# Study Guide: A Designed Minibinder for Ribonuclease VapC

A single glutamate stands out in the site studied here: it is the only acidic side chain on a surface that otherwise mixes greasy residues with a few basic and polar ones. The target is Ribonuclease VapC from Mesorhizobium, and the binder is a small protein of 86 residues. Nothing below was measured in a laboratory; the structures and the effects on binding are all computed predictions.

Target sequence: MIIVDASIFIKLFRYEDDSEQARNLFVKNIADGRAMAAPGILLYEALSAALHYEQSFVMVAKLIAGLREGGFELLEPDMDELAKTQEMATQLSPAGGYPTLNDCVYHAIAINRAATLVTADRRHFAKTKHLGRITLLADWRAD

Starting binder sequence: MKKFIEILEKGEDDFDPDLLKFVLQLLYVAIKNAKKSKINNKDDDDDDDDDDDLDEAIEQFEKFRDRMKEKYGDDDDFEAIFAEFN

Folding the sequences together gives this model.
């Protein structure tokens, strides 16, 4: 299972230098039959990004709805995952600072479900890479 | 599969060309996987609704692809994507 966060999802509808890599992540994992998912907050983070970057709100909503019909899952964290989220968000990272609660929920789901979080958020990665189950988009490769 | 194609197809006027390329690639891969699953299961099922649903999804995808060929047939990036579908 691959967990994606908003930093990946934004690249699908906004042009950035690594947008092709983000699109290939989806295409190749679906081709390999590997499940792709995110917690339900992804919906609102993606729509919030659409507003911030002046992208079509309706376009982003339609993209998410289509992906969900294609098997992309919006997950609800369980109580153990919420506890892990709190633990991560309230411990000072070895790199300094605290990871945000919202970023921690993606990572906690990845840890507790033995999945991998793929992210383009280098700050979250730097704070939490010691916990495992996280990779940068730039370092992700198809098997 | 039909709903997947239908929802993304309804976004056609809202999606920019780069997103349309991604949608086309994604739908092609999903159809290819669905065809592979049908072949693997064909030994036990001669007549079922799954075959009809897949055939309808393929037809719907081909109509969508053909509209994109009409709109973007001169675009080199789109022509490379259309070649993958063969």
């Amino acid at each position: 299972m691959i967990i994606v966060d908003a930093s990946i999802f934004i690249k699908l509808f906004r042009y950035e230098d690594d947008s092709e890599q983000a699109r290939n992540l989806f295409v190749k994992n679906i081709a390999d039959g590997r499940a792709m998912a995110a917690p339900g907050i992804l919906l609102y983070e993606a729509l919030s990004a659409a507003l911030h970057y002046e992208q079509s709100f309706v376009m982003v909503a339609k993209l998410i709805a289509g992906l969900r019909e294609g098997g992309f899952e919006l997950l609800e964290p369980d109580m153990d995952e919420l506890a892990k989220t709190q633990e991560m968000a309230t411990q000072l990272s070895p790199a300094g600072g605290y990871p945000t609660l919202n970023d921690c929920v993606y990572h906690a789901i990845a840890i507790n479900r033995a999945a991998t979080l793929v992210t383009a958020d280098r700050r979250h990665f730097a704070k939490t890479k010691h916990l495992g189950r996280i990779t940068l988009l730039a370092d992700w490769r198809a098997d | 599969m039909k709903k997947f194609i239908e929802i993304l197809e309804k976004g056609e006027d809202d999606f920019d060309p780069d997103l349309l390329k991604f949608v086309l690639q994604l739908l092609y891969v999903a159809i290819k996987n669905a065809k592979k699953s049908k072949i693997n299961n064909k030994d036990d099922d001669d007549d079922d609704d799954d075959d009809d649903d897949l055939d309808e999804a393929i037809e719907q995808f081909e109509k969508f692809r053909d509209r994109m060929k009409e709109k973007y047939g001169d675009d080199d990036d789109f022509e490379a994507i259309f070649a993958e579908f063969n």

That glutamate is the target's Glu69. Around it lie the target's Gly66, Gly70, Lys62 and Leu63, and further along come Phe26, Val27 and Arg23. In the starting model, the binder's helix 1 runs past Glu69 and Gly66, a loop crosses near the target's Met59 and Lys62, and helix 2 covers Phe26, Val27 and Ile30. Each step below changes the current lead, and a changed design replaces it only if it is predicted to bind better.

1. What does F22L, in the binder's helix 2, do to its affinity for the target? It is predicted to lower it, by a large margin. Phe22 rests against the target's Leu12, Arg23, Phe26 and Val27. With leucine there, the model no longer settles on a trustworthy pose, so there are no new contacts to compare. Leucine is smaller and lacks the aromatic ring, which may leave this greasy spot less well filled. The starting design remains the current lead.

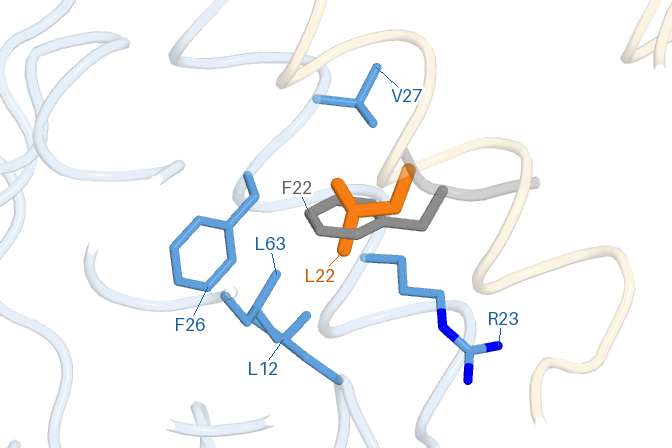
Close-up of F22L with the target's Leu12, Arg23, Phe26, Val27 and Leu63; the old side chain is gray, the new one orange and the target blue. The close-ups each come from a single predicted structure, whose polar contacts are dashed; the text counts only contacts that most of the models share.

2. Answer with up, down, or flat: how does combining I7Y in helix 1 with F15L and D16P in the loop affect binding? Up, by prediction. Residue 7 moves from Ala65, Gly66 and Glu69 to Lys62 and Ala65, while residue 15 trades Met59 for Lys62 and keeps Leu63. Residue 16 makes only slight contact either way. Elsewhere, the binder's Met1 gains contact with Glu69. An uncharged residue 16 may suit the greasy surroundings better than aspartate, but the three mutations arrive together, so none can be credited alone. All three carry forward in the new current lead.

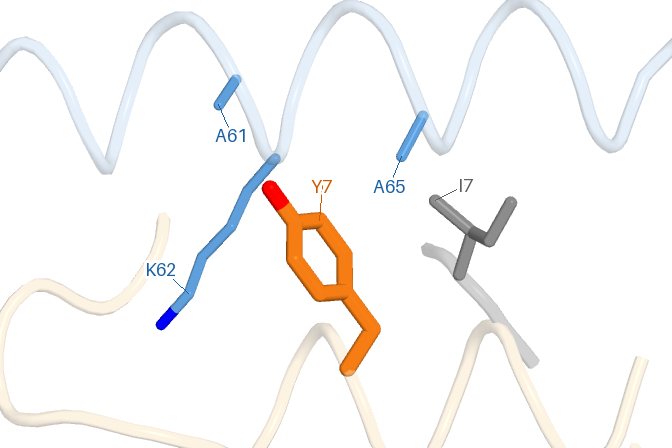
Close-up of I7Y with the target's Ala61, Lys62 and Ala65, the old binder laid onto the new pose.

3. True or false: L8R in helix 1 together with L26A in helix 2 would boost the binder's affinity for the target. False; affinity is predicted to go down. Leu8 lies against the target's Lys62 and also holds it through a backbone hydrogen bond; Arg8 has no steady contact. Leu26 covers Phe26, Val27, Ile30 and Leu67, whereas Ala26 only grazes the last two. Arginine's positive charge near Lys62 and alanine's small size could both hurt, though this pair cannot separate them. The current lead stays.

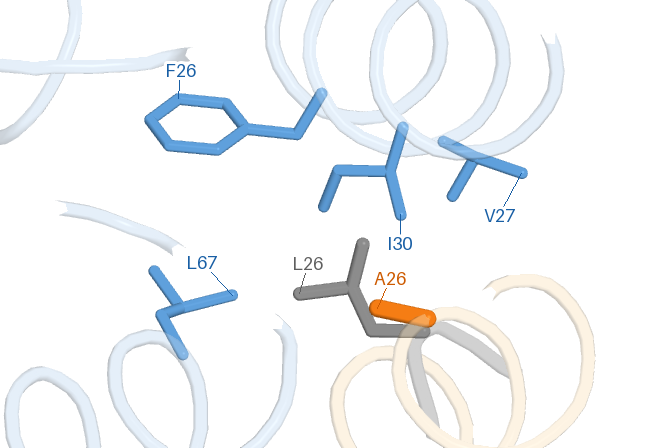
Close-up of L26A with the target's Phe26, Val27, Ile30 and Leu67.

4. What do P16K in the loop and L27A in helix 2 do, as a pair, to the binder's affinity? They are predicted to lower it greatly. In the current lead, Pro16 sits at the margin of the target's Met59, and Leu27 rests against Glu69. The changed design gives no dependable pose, so its contacts cannot explain the fall. Lost greasy bulk at 27 or an added charge at 16 may contribute, but the pair leaves that open. The current lead is kept.

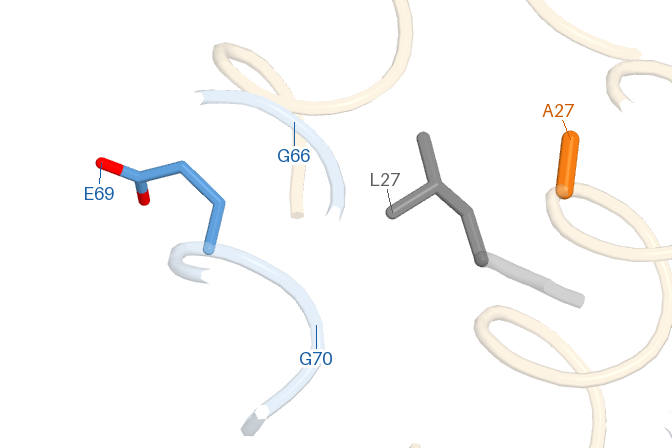
Close-up of L27A with the target's Gly66, Glu69 and Gly70.

5. Answer with up, down, or flat: how does the D13E variant, changed in the loop, affect binding? Flat, by prediction. Both Asp13 and Glu13 hydrogen-bond to the target's Ser56, touch Val58 and make a backbone hydrogen bond to Lys62. Nearby, the binder's Asp14 loses its salt bridge with Lys62, while Leu19 gains contact with Met59. Keeping the same negative charge probably explains why so little changes. The current lead does not move.

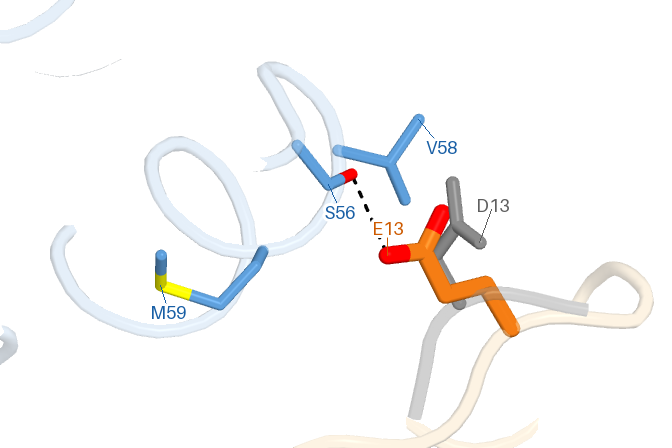
Close-up of D13E with the target's Ser56, Val58 and Met59.

6. True or false: L26F in helix 2 would boost the binder's affinity for the target. False; affinity is predicted to stay level. Leu26 touches the target's Phe26, Val27, Ile30 and Leu67. Phe26 on the binder keeps all of these but Val27, and adds Gly70. One large greasy side chain replaces another, which may be why the surface accepts both. The current lead still has leucine here.

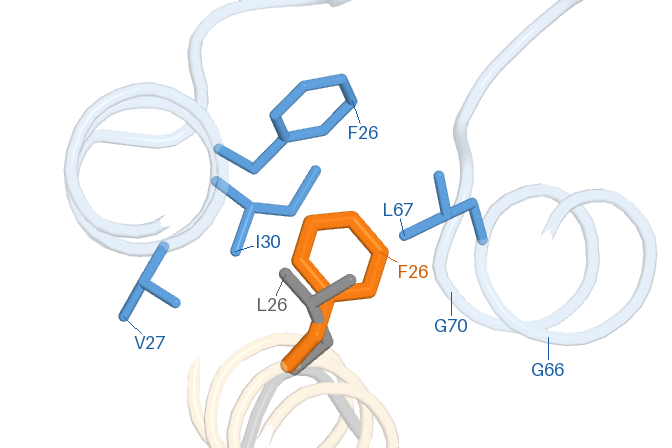
Close-up of L26F with the target's Phe26, Val27, Ile30, Gly66, Leu67 and Gly70.

7. What does pairing V29L with N33K, both in helix 2, do to the binder's affinity? The prediction is that it lowers it. Val29 lies on the target's Ile30 and Ala31; Leu29 shifts to Val27 and Ala31. Asn33 reaches the backbone of Ile30 and Ala31 with side-chain hydrogen bonds, while Lys33 merely skims Gly33. Losing those polar links is a plausible cause, but the mutations were not tested apart. The current lead is unchanged.

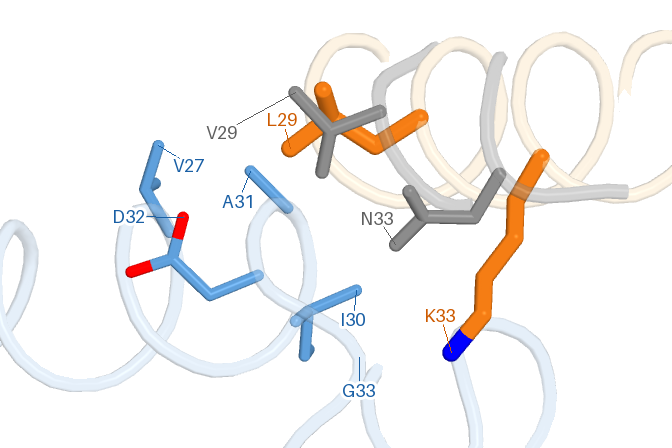
Close-up of V29L and N33K with the target's Val27, Ile30, Ala31, Asp32 and Gly33.

8. Answer with up, down, or flat: how does K10R, in the loop, affect binding? Flat, by prediction. The one contact at this position is a hydrogen bond from the binder's backbone to the target's Lys62, and it is present with either residue. Since the side chain itself makes no contact, and both versions are positively charged, a level result is unsurprising. The model also drops the salt bridge between the binder's Asp18 and the target's Arg23, without a clear cost. Lys10 stays in the current lead.

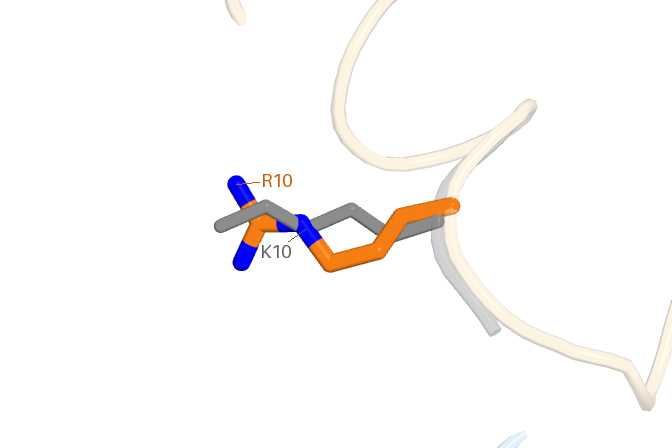
Close-up of K10R; no target residue lies close enough to be drawn.

9. True or false: L15M in the loop, with F22A and A30F in helix 2, would boost the binder's affinity for the target. False; affinity is predicted to stay level. Ala22 keeps the target's Leu12 and Arg23 but gives up Phe26, Val27, Leu63 and Leu67. Phe30, meanwhile, reaches Ile30 and Leu67 as well as Gly70, and Met15 turns to Met59. The whole pose shifts, so the new bulk at 30 may make up for what is lost at 22. Read beside step 1, this warns against calling an aromatic at 22 indispensable in every setting. The current lead stands.

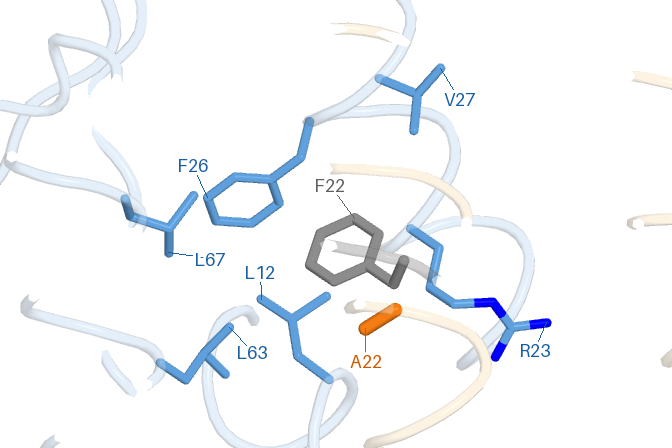
Close-up of F22A with the target's Leu12, Arg23, Phe26, Val27, Leu63 and Leu67.

10. What does L15M, on its own this time, do to the binder's affinity? Nothing meaningful; it is predicted to hold steady. Leu15 touches the target's Lys62 and Leu63; Met15 touches Met59 and Lys62. Leu19 gains Met59 and Leu63, while Asn33 loses its hydrogen bonds to the backbone of Ile30 and Ala31. Leucine and methionine are both greasy and similar in size, a likely reason for the tie. The current lead keeps Leu15.

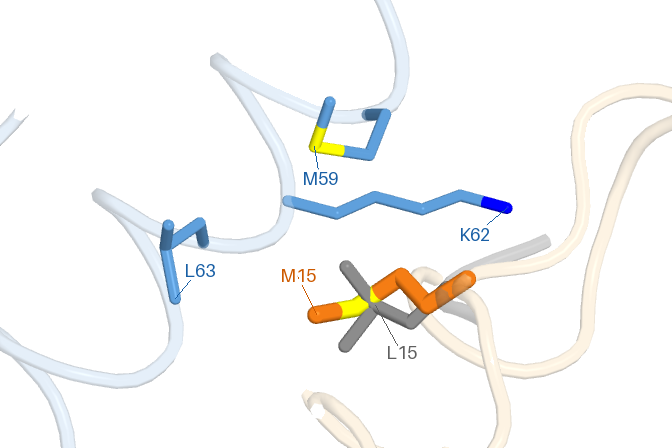
Close-up of L15M with the target's Met59, Lys62 and Leu63.

11. Answer with up, down, or flat: how do P16F in the loop and D18R and Q25V in helix 2 together affect binding? Down, by prediction. Asp18 forms a salt bridge with the target's Arg23 and a hydrogen bond with Tyr15; Arg18 still touches Tyr15 but brings like charge close to Arg23. Phe16 lies on Gln55, and residue 25 stays against Val27. The charge clash is a reasonable suspect, though not an isolated one. The current lead remains.

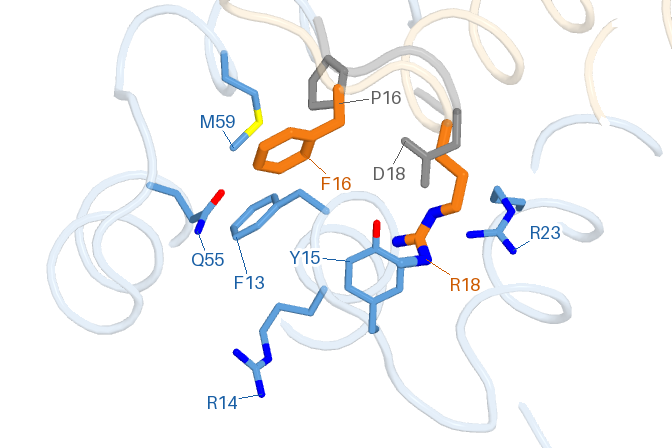
Close-up of D18R and P16F with the target's Phe13, Arg14, Tyr15, Arg23, Gln55 and Met59.

12. True or false: D18W, V29M and A30I, all in helix 2, would together boost the binder's affinity for the target. False; affinity is predicted to go down, and steeply. In the current lead, Asp18 pairs with the target's Arg23, Val29 covers Ile30 and Ala31, and Ala30 sits on Gly70. The altered design yields no reliable pose. Tryptophan cannot supply aspartate's negative charge to Arg23, which may matter, but the other two changes are equally open to blame. The current lead holds.

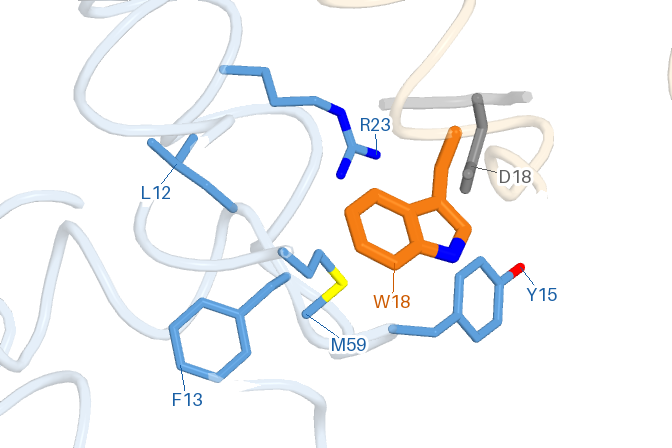
Close-up of D18W with the target's Leu12, Phe13, Tyr15, Arg23 and Met59.

13. What does L8A, alone in helix 1, do to the binder's affinity? It is predicted to lower it. Leu8 lies against the target's Lys62 and makes a backbone hydrogen bond to it; Ala8 has no steady contact. Leu19's new touch on Met59 does not offset this. Alanine is probably too small to cover the surface that leucine covers. The current lead keeps Leu8.

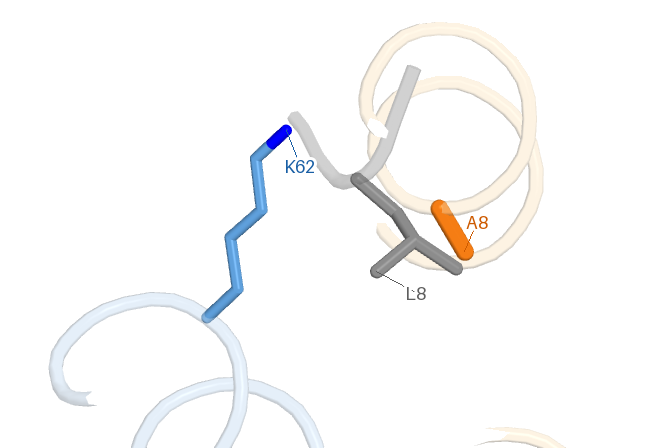
Close-up of L8A with the target's Lys62.

14. Answer with up, down, or flat: how does E9V in helix 1, joined with D18E in helix 2, affect binding? Up, by prediction. Residue 9 has no steady contact before or after. Glu18 keeps the salt bridge with the target's Arg23 and touches Phe13, Arg14 and Tyr15, where Asp18 touched only Tyr15. The pose shifts too, bringing Pro16 onto Met59. Glutamate's longer side chain, with its charge retained, may help, but E9V could also contribute. Both mutations enter the new current lead.

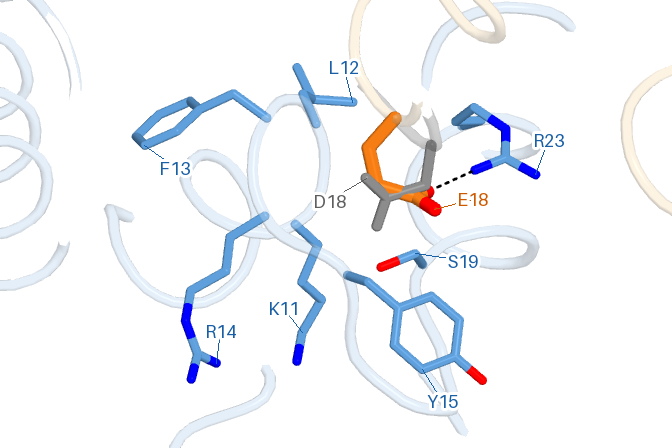
Close-up of D18E with the target's Lys11, Leu12, Phe13, Arg14, Tyr15, Ser19 and Arg23, the old binder laid onto the new pose.

15. True or false: P16D, a single change in the loop, would boost the binder's affinity for the target. False; affinity is predicted to go down by a large margin. Pro16 rests on the target's Phe13 and Met59, while Asp16 scarcely meets Phe13. Glu18 also loses its contacts with Phe13 and Arg14. A charged side chain is likely a poor partner for these two greasy residues. Pro16 stays in the current lead.

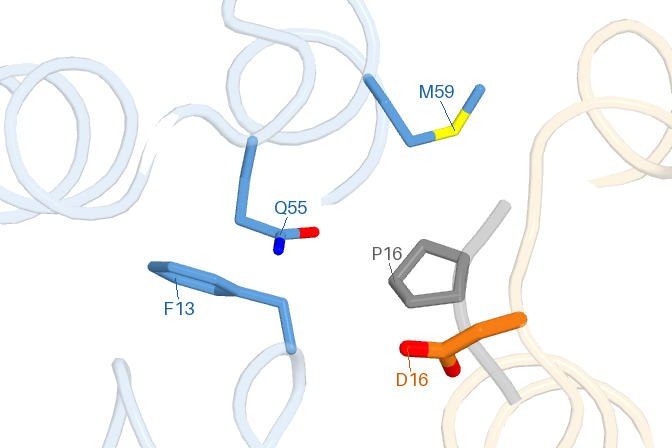
Close-up of P16D with the target's Phe13, Gln55 and Met59.

16. What do K2A and L8W, both in helix 1, do together to the binder's affinity? They are predicted to lower it. Trp8 keeps Leu8's contacts with the target's Lys62 and Leu63 and adds Gly66. Ala2, however, lacks the backbone hydrogen bond that Lys2 makes to Glu69. The wider contact at 8 gives no sign of a loss, so the contacts explain the result only in part; tryptophan's bulk may fit awkwardly. The current lead is retained.

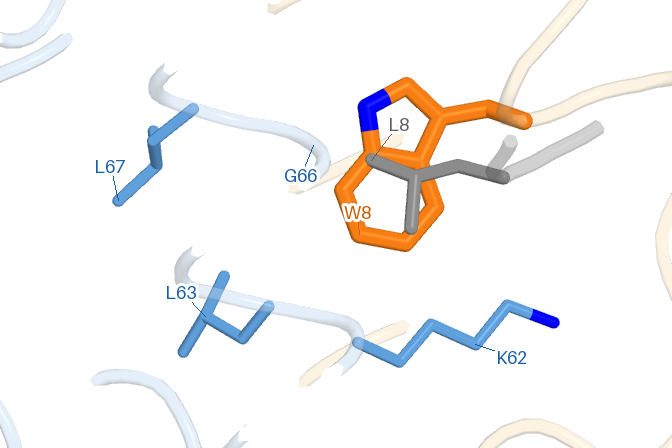
Close-up of L8W with the target's Lys62, Leu63, Gly66 and Leu67, the old binder laid onto the new pose.

17. Answer with up, down, or flat: how does K3N in helix 1, with F22H and Q25D in helix 2, affect binding? Down, by prediction, and severely. Lys3 lies along the target's Glu69, Phe22 covers a greasy stretch from Leu12 to Leu67, and Gln25 hydrogen-bonds to Arg23. No dependable pose emerges after the changes. Histidine is more polar than phenylalanine and may suit that stretch poorly, yet the trio does not show which mutation does the harm. The current lead survives.

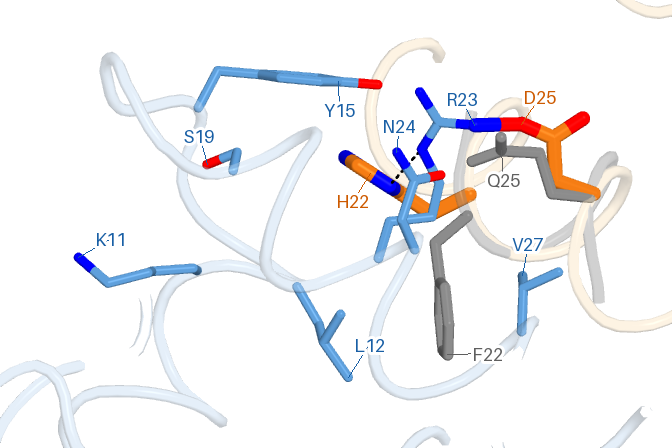
Close-up of F22H and Q25D with the target's Lys11, Leu12, Tyr15, Ser19, Arg23, Asn24 and Val27.

18. True or false: F4M, alone in helix 1, would boost the binder's affinity for the target. True; affinity is predicted to go up. Phe4 touches the target's Gly66 and makes a backbone hydrogen bond to Glu69; Met4 lies against Glu69 and Gly70 instead. Tyr7 gives up Lys62 for Gly66 and Glu69, and Leu26 now meets Leu67. Methionine's slimmer, flexible chain may let helix 1 fit better here. F4M joins the current lead.

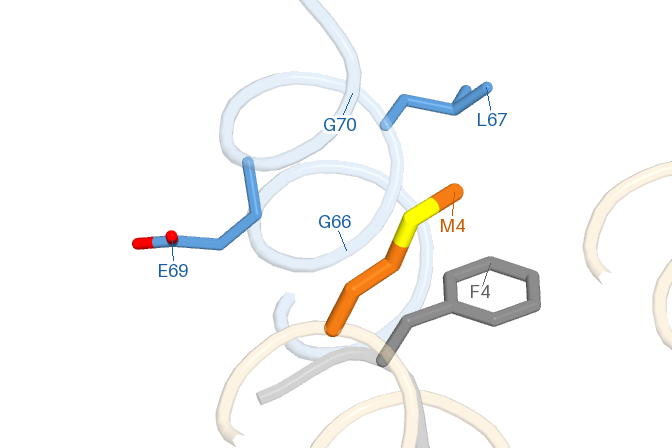
Close-up of F4M with the target's Gly66, Leu67, Glu69 and Gly70.

The design from this last step is the overall best, and it is predicted to bind far better than the starting one. It carries F4M, I7Y, E9V, F15L, D16P and D18E.

Final binder sequence: MKKMIEYLVKGEDDLPPELLKFVLQLLYVAIKNAKKSKINNKDDDDDDDDDDDLDEAIEQFEKFRDRMKEKYGDDDDFEAIFAEFN

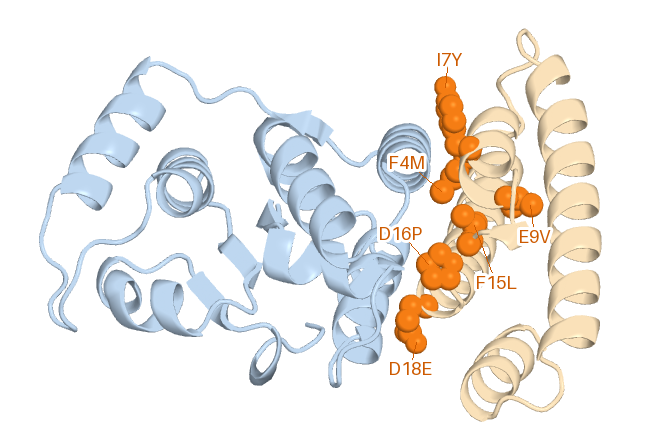
The whole final complex, with the target pale blue, the binder pale orange and the side chains that differ from the start shown as orange spheres.

What does this target want from a binder? The predictions favor a greasy core flanked by well-placed charge. In helix 1, methionine at 4 outdoes phenylalanine beside Glu69 and Gly70, and leucine at 8 does better than alanine; tryptophan at 8 did no good, though it was tested only alongside K2A. In the loop, position 15 accepts leucine or methionine equally. Position 16 favors proline near Phe13 and Met59: aspartate is clearly disfavored, while lysine and phenylalanine appeared only in combinations that fell.

In helix 2, position 18 seems to want an acid facing Arg23, with glutamate the choice in the best design, although its benefit was never separated from that of E9V. Phenylalanine at 22 looks valuable against Leu12, Phe26 and Leu63; leucine there is strongly disfavored, but alanine was tolerated when A30F and L15M came with it. Position 26 takes leucine or phenylalanine equally, and alanine looks too small, with the doubt that L8R accompanied it. Valine at 29 and asparagine at 33 are the safer choices, since their replacements appeared only in losing groups.

The things to avoid, then, are charge at 16, a lost side chain at 8 and, more tentatively, positive charge facing Arg23. Mild swaps such as D13E and K10R are predicted to change little.